# Tuning a nanobody against a polyhydroxyalkanoic acid system protein

The target is a polyhydroxyalkanoic acid system protein from Gemmatimonadota.

Target sequence: MLIQEVVTDLEPREVVRRAKEFFTTNLSNQAAFVEEEGEGHVKFEIEAGEVLIGTSVRDGRTVVRASTSRLHGELSRFMMTIAPAAEEVRQSLPGPGTSGAG

Starting nanobody, numbered sequentially along the chain: QWQLVESGGGLVQAGGSLRLSCTASGFNIRNDVMGWYRQTAGNEREWVALIFRRGGTDYADSVKGRFTISRDNAKNTVYLQMNSLKPEDTAVYYCTAYDFGSPSGDQDYWGQGTPVTVSS

The two are predicted to dock like this:
Amino acid sequence: MLIQEVVTDLEPREVVRRAKEFFTTNLSNQAAFVEEEGEGHVKFEIEAGEVLIGTSVRDGRTVVRASTSRLHGELSRFMMTIAPAAEEVRQSLPGPGTSGAG
Amino acid sequence: QWQLVESGGGLVQAGGSLRLSCTASGFNIRNDVMGWYRQTAGNEREWVALIFRRGGTDYADSVKGRFTISRDNAKNTVYLQMNSLKPEDTAVYYCTAYDFGSPSGDQDYWGQGTPVTVSS
């Protein structure tokens, strides 16, 4: 719920491309704009909120982590579109073993 | 060099309140998603709360309605107000900063933790 995570076989660049397609198409009466993007992340600005999607590569696979202040259902639907059949969207585990900052 | 320092933990009776603080140095929190997670004696880690740059918040179901996350960007500080505390809230509480703009997408920062014990 707070930070969603899924492992995918898509490359980070393709995750970003699909996220842009998903969130910039008609989402009810909302306008989602790309505020910032890079090779493996994208931030969307929406009315009174944001959608944040980041990636990392582990063991040759892409780990996608995402969070939003307002579009939780839409984000979950997006995350399910990039999950291969053997993978599930889950809550990301916090703390040591997921980052190296020290 | 960056640092997050938590404070405000301690021993409190069930039903009581505590306010945790987390002050950042070496970076400005204005552009980050800030949050708290906790680790229990069984080494289980769980998200507690997030606060987004634009002010939105999100909470774990177990704390919703009892805990409030807030930020004071002028003081480079994030707070967790914990009310109606229960013994199951006993844990070490960690402050975190997430920068989703990083190419890695990993959680970038965490502090040393501040222990909270809620006695029945």

Every structure and change in binding described here is a computer's prediction, not an experimental observation.

## Round 1: Can hydrophobic residues replace two salt bridges?

R53I+D99L removes two charges from the binder. R53, in the CDR2 loop, pairs with target E35, while D99, in CDR3, pairs with target K43.

Prediction: The calculation strongly disfavors the pair, so the starting design remains the template on which mutations are made. No reliable binding arrangement emerges. Hydrocarbon side chains probably make poor partners for these target charges, though neither mutation can be blamed individually.

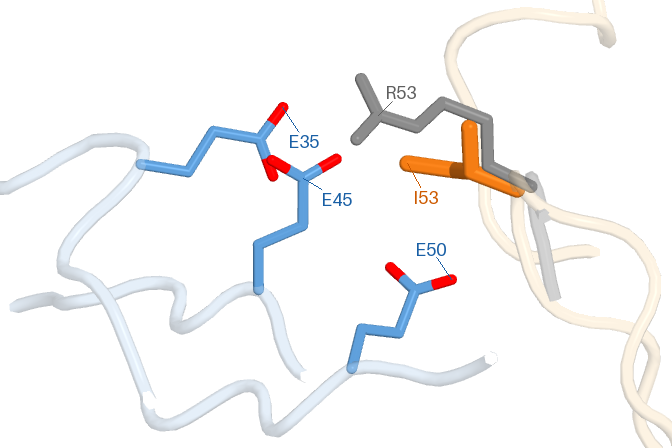
R53I overlaid on the earlier pose near target E35, E45 and E50, with the old side chain gray, the new one orange and target residues blue. The close-ups each come from a single predicted structure, whose polar contacts are dashed; the discussion ignores those that don't recur across predictions.

## Round 2: What happens without a side chain at position 53?

R53G removes the binder's salt bridge to target E35 and leaves D99 intact.

Prediction: The result is about the same, and the template stays. G53 only grazes target E50, while binder V33 gains contact with target L52. The bridge to E35 appears dispensable in this setting.

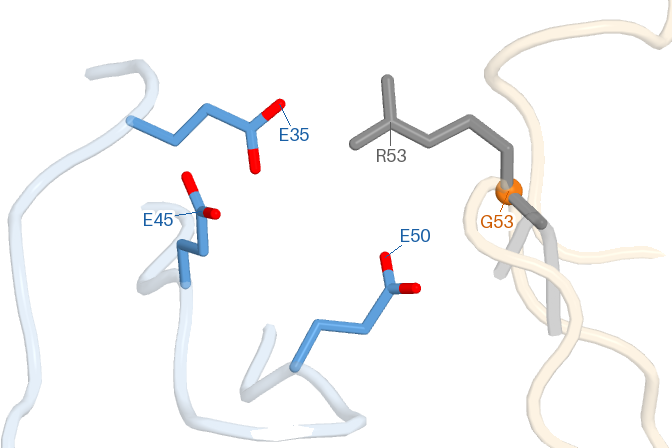
R53G beside target E35, E45 and E50.

## Round 3: Does position 106 need its charge?

Binder D106, in CDR3, forms a salt bridge with target R65. D106S substitutes a small, neutral hydroxyl side chain.

Prediction: Serine is neither favored nor disfavored, and is not kept. It has no lasting contact with the target, which suggests that this salt bridge also adds little.

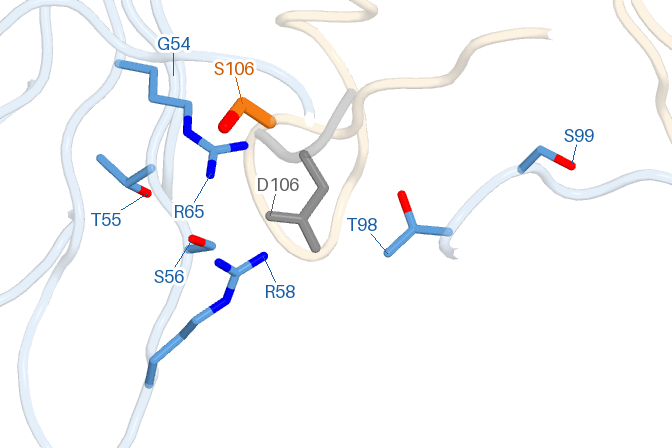
D106S with target T55, S56 and R65.

## Round 4: How does tryptophan fit at position 50?

L50W enlarges a CDR2 leucine that rests against target L2 and I3.

Prediction: The calculation disfavors the larger residue. W50 meets target M1 and P94 instead. Despite new contacts from binder Y37 and F100, binder R45 loses its hold on target P94, and binder W47 loses target I3. The bulky ring seems to disturb a hydrophobic cluster that leucine suits.

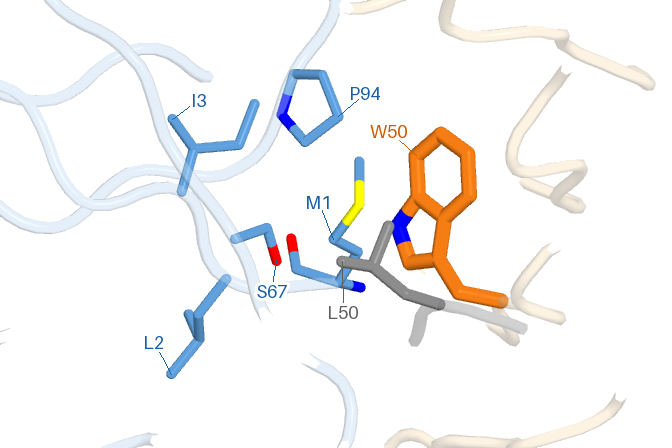
L50W among target M1, L2, I3 and P94.

## Round 5: What does an extra methyl group do at position 104?

S104T adds a branch to a CDR3 serine that just brushes target T55 and S56.

Prediction: Little changes, so the template keeps serine. T104 skims only target S56, probably too lightly for the methyl group to matter.

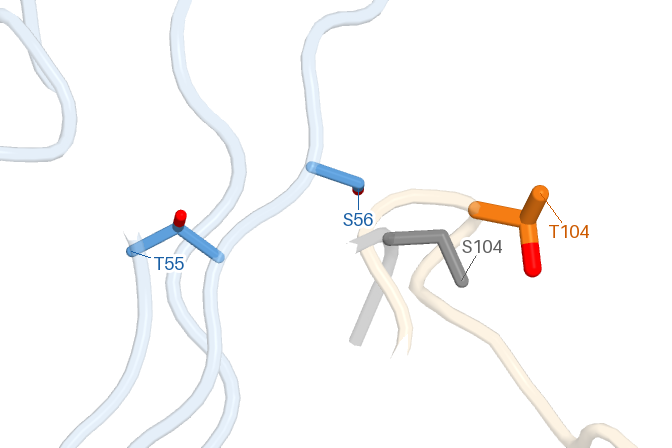
S104T next to target T55 and S56.

## Round 6: Can methionine stand in for a ring?

Binder F100, in CDR3, nestles against target L52, A66 and S67. F100M trades its aromatic ring for a flexible hydrophobic chain.

Prediction: Methionine is heavily disfavored by the calculation. The variant cannot be placed on the target with confidence. Hydrophobicity alone seems insufficient here, and the flat, rigid shape of phenylalanine likely matters.

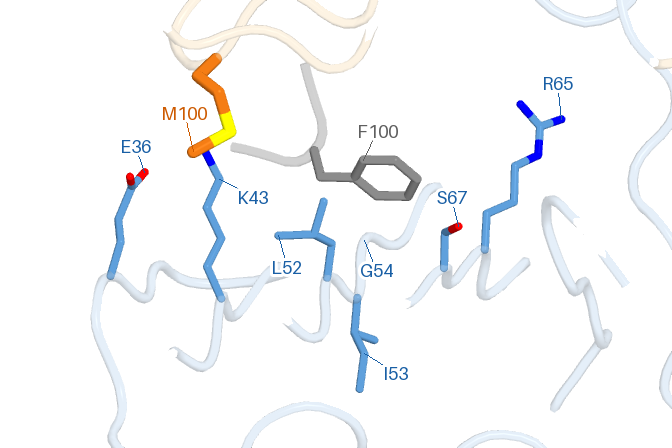
F100M overlaid on the earlier pose near target L52, R65 and S67.

## Round 7: What do a hydroxyl and an amide do in CDR2?

F52Y+D58N makes two conservative changes. Binder F52 lies against target E50, L52, S67, T68 and S69. Binder D58 touches target L2 and hydrogen-bonds to H72.

Prediction: The pair is favored by the calculation and becomes the template. Y52 gives up target L52 but hydrogen-bonds to S67 and the T68 backbone. N58 retains the old contacts and also bonds to that backbone. Elsewhere, binder R45 loses its packing against target P94.

Both new side chains can donate hydrogen bonds, which their predecessors ordinarily cannot. That plausibly explains the gain, although their shares cannot be separated.

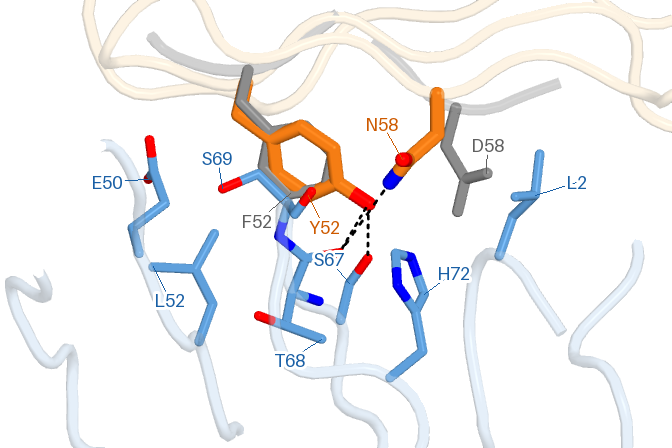
F52Y+D58N with target L2, S67, T68 and H72.

## Round 8: How much do positions 55 and 108 matter?

G55N+D108L alters both CDR2 and CDR3. Binder G55 has no persistent target contact, while D108 forms a salt bridge with target R65 in this template.

Prediction: This combination is strongly disfavored. With no dependable model of the complex, the cause is uncertain. Losing glycine's backbone freedom could matter, as could placing leucine beside a positive charge.

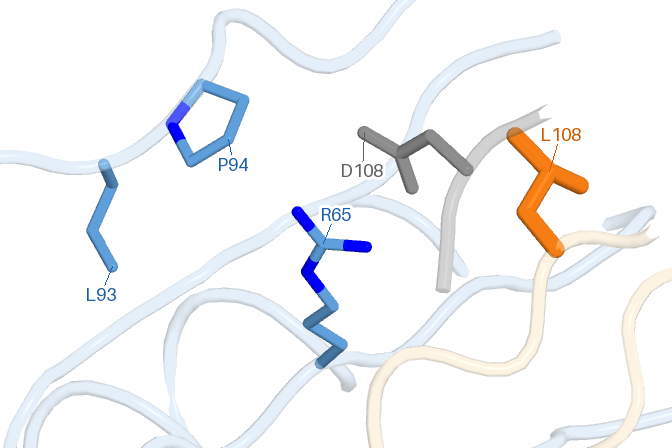
D108L near target R65, L93 and P94.

## Round 9: What comes of reshaping one side chain and trimming another?

The mutations are L50I+R53A. Binder L50 contacts target L2 and I3. Binder R53 now pairs with target E35 and E50, close to the like-charged K43.

Prediction: The calculation disfavors these by a wide margin. I50 keeps only target L2, and A53 offers just a backbone hydrogen bond to target E50. Binder Y52 and Y98 gain packing, but framework residue W47 loses target I3, Q91 and S92. Since R53G was tolerated earlier, a disturbed cluster around binder position 50 is a reasonable suspect, though untested alone.

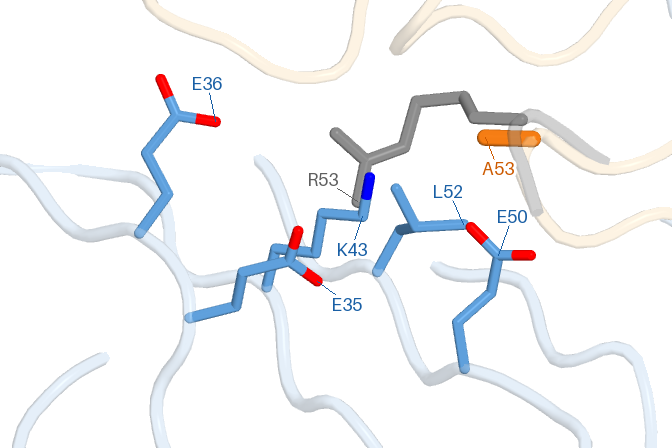
R53A with target E35, K43 and E50.

## Round 10: How does CDR3 respond to more polar residues?

F100Y+P103N adds a hydroxyl and replaces a proline. Binder F100 sits against target L52, R65, A66 and S67, while P103 lightly touches target T55 and S56.

Prediction: The variant is sharply disfavored by the calculation. It docks differently, with Y100 against target V7, T8, D9, R61 and P84, and N103 making no stable contact. The hydroxyl may fit the original site poorly, or the loop may need proline's rigidity.

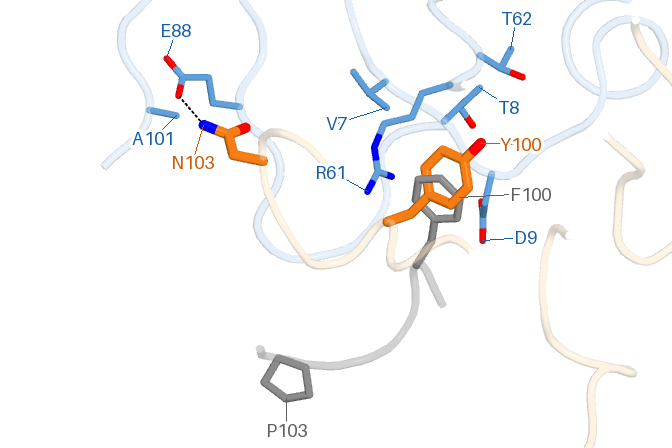
F100Y+P103N, with the old binder overlaid on the new pose near target V7, T8, D9 and R61.

## Round 11: What if position 106 is aromatic?

D106Y replaces an aspartate that, in this template, hydrogen-bonds to target S56 and engages target R65 through a salt bridge, packing and a backbone hydrogen bond.

Prediction: The calculation favors tyrosine, which joins the template. Y106 lies against target R65, and its backbone hydrogen-bonds to that of target T55. Binder R45, R53 and F100 gain contacts with target P96, E50 and I53, respectively, while binder D108 loses its bridge to R65.

Aromatic rings often pack well against arginine. Because serine here made no difference, the benefit probably comes from adding the ring more than from removing the charge.

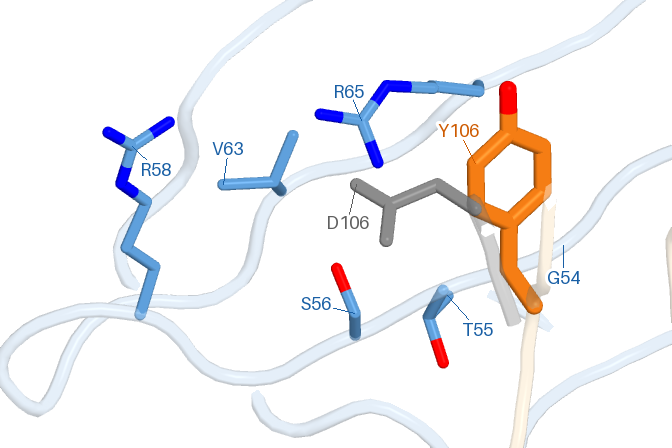
D106Y beside target T55, S56 and R65.

## Round 12: Is there room for leucine at position 101?

G101L puts a hydrophobic side chain on a CDR3 glycine that scarcely reaches target H41 and K43.

Prediction: Leucine is disfavored. It contacts target E36, H41, K43 and L52, and adds a backbone hydrogen bond to H41. Meanwhile, binder R53 exchanges its bridge to target E50 for one to E36. The added packing may not repay the rearrangement around it.

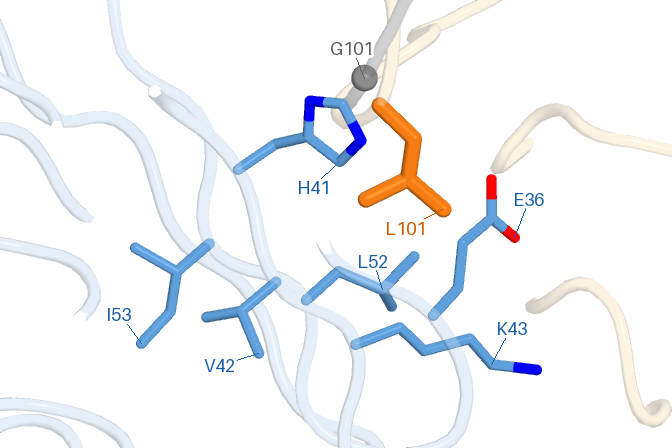
G101L among target E36, H41, K43 and L52.

## Round 13: What about a negative charge there?

G101D places aspartate at the same binder position, near target H41 and the positive K43.

Prediction: The calculation disfavors this too. D101 touches target H41 and forms a salt bridge with K43, but also approaches the negative E36. Binder R53 again loses packing against target E50. Repulsion may contribute, yet setbacks with both leucine and aspartate point to glycine's small size or flexibility.

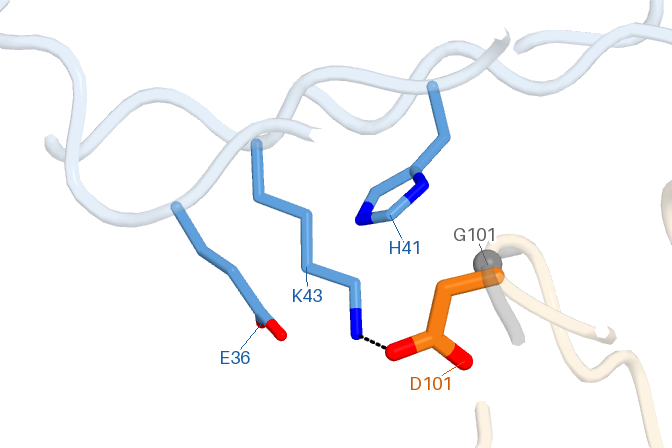
G101D with target E36, H41 and K43.

## Round 14: Can aromatic bulk shift within CDR3?

F100W+Y106N enlarges one ring and removes another. Binder F100 contacts target L52, I53, R65, A66 and S67, while binder Y106 engages target R65 and the T55 backbone.

Prediction: The shift is strongly disfavored by the calculation. No trustworthy bound structure results. Tryptophan may crowd its site, and asparagine may forfeit tyrosine's packing, but the two effects cannot be told apart.

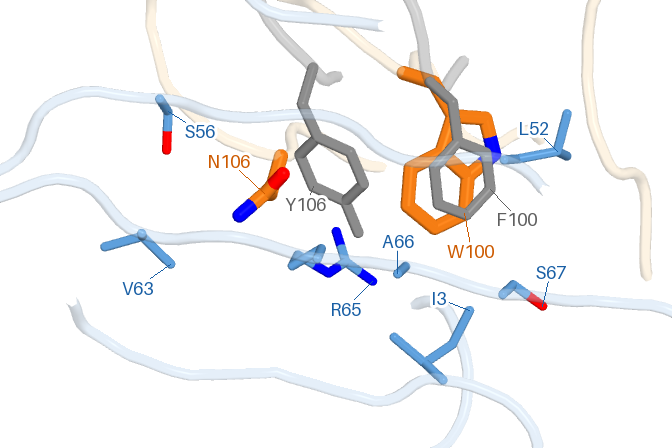
F100W+Y106N near target L52, R65, A66 and S67.

## Round 15: What do longer side chains do at the rim?

G56N+D108E extends two peripheral binder residues. G56, in CDR2, grazes target S69, and D108 now has no consistent partner on the target.

Prediction: The calculation favors the template over this variant. N56 rests on target S69 and hydrogen-bonds to the A48 backbone, while E108 only skims target R65 and P94. These contacts do not explain the decline.

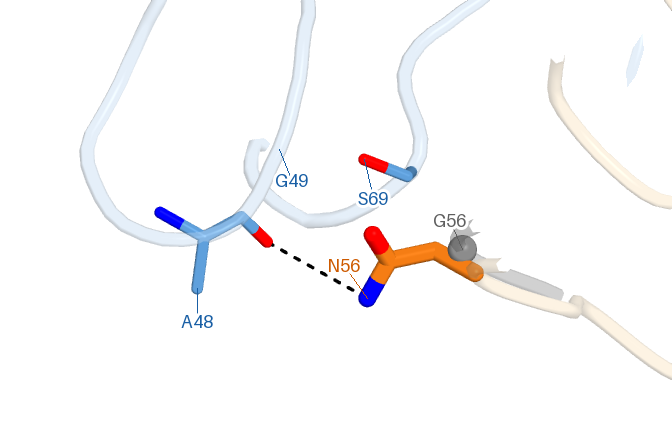
G56N beside target A48, G49 and S69.

## Round 16: How do two glycine replacements behave together?

G56N+G101L combines mutations at binder glycines that lightly touch the target, the first at S69 and the second at H41 and K43.

Prediction: Together they are disfavored. N56 contacts target E50 and S69, hydrogen-bonding to E50. L101 meets target H41, K43 and L52, with a backbone bond to H41. Binder R53 gains a bridge to target E36 but loses those to E35 and E50. As in round 12, new contacts may come at the expense of the existing loop arrangement.

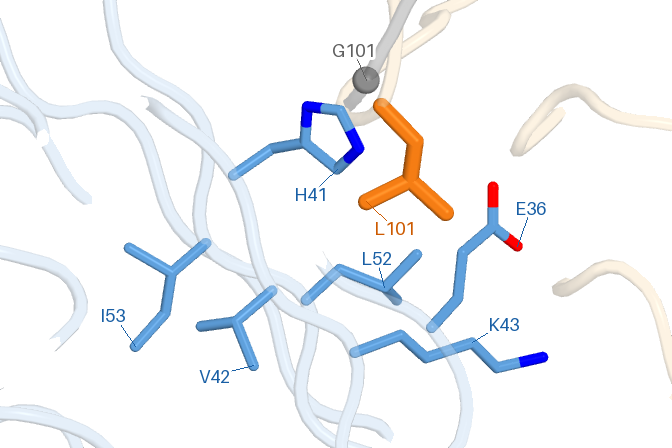
G101L with target E36, H41, K43 and L52.

## What this target wants from a binder

The best design carries F52Y+D58N+D106Y. The calculation strongly favors it over the starting nanobody and models its interface with confidence.

Final sequence: QWQLVESGGGLVQAGGSLRLSCTASGFNIRNDVMGWYRQTAGNEREWVALIYRRGGTNYADSVKGRFTISRDNAKNTVYLQMNSLKPEDTAVYYCTAYDFGSPSGYQDYWGQGTPVTVSS

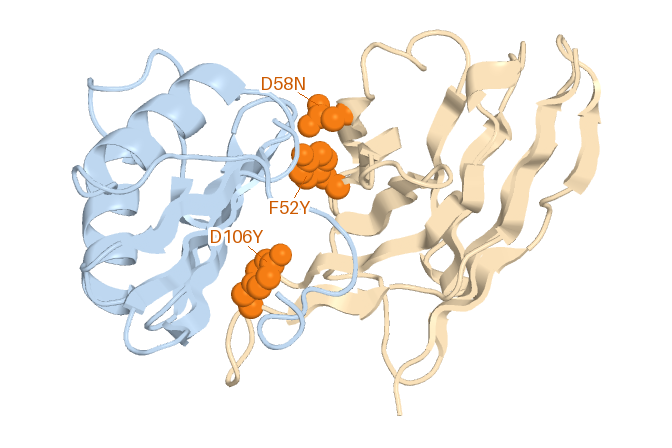
The final complex, with the target pale blue, the binder pale orange and the F52Y, D58N and D106Y side chains as orange spheres.

The predictions favor well-fitted hydrophobic and aromatic side chains. Binder W47 and L50 cover target L2 and I3, with Y98 also touching I3. Framework Y37, R45 and W110 hold the target stretch from P94 to P96. In CDR3, phenylalanine is preferred at 100, against target L52, I53 and R65 to S67, and tyrosine at 106, against target R65.

In CDR2, the favored combination is tyrosine at 52 and asparagine at 58, both hydrogen-bonding to the target T68 backbone. Binder R53 and R54 meet the target's acidic E35, E45 and E50, although R53 appears dispensable in the starting design.

The predictions argue against tryptophan at binder position 50, methionine at 100, and replacing glycine at 101. Changes to binder G55, G56, D99, P103 and D108 are disfavored only as parts of pairs, so those warnings are less certain. Extra contacts or salt bridges do not by themselves improve predicted binding: the favored mutations add hydrogen bonds and packing while largely preserving the surrounding fit.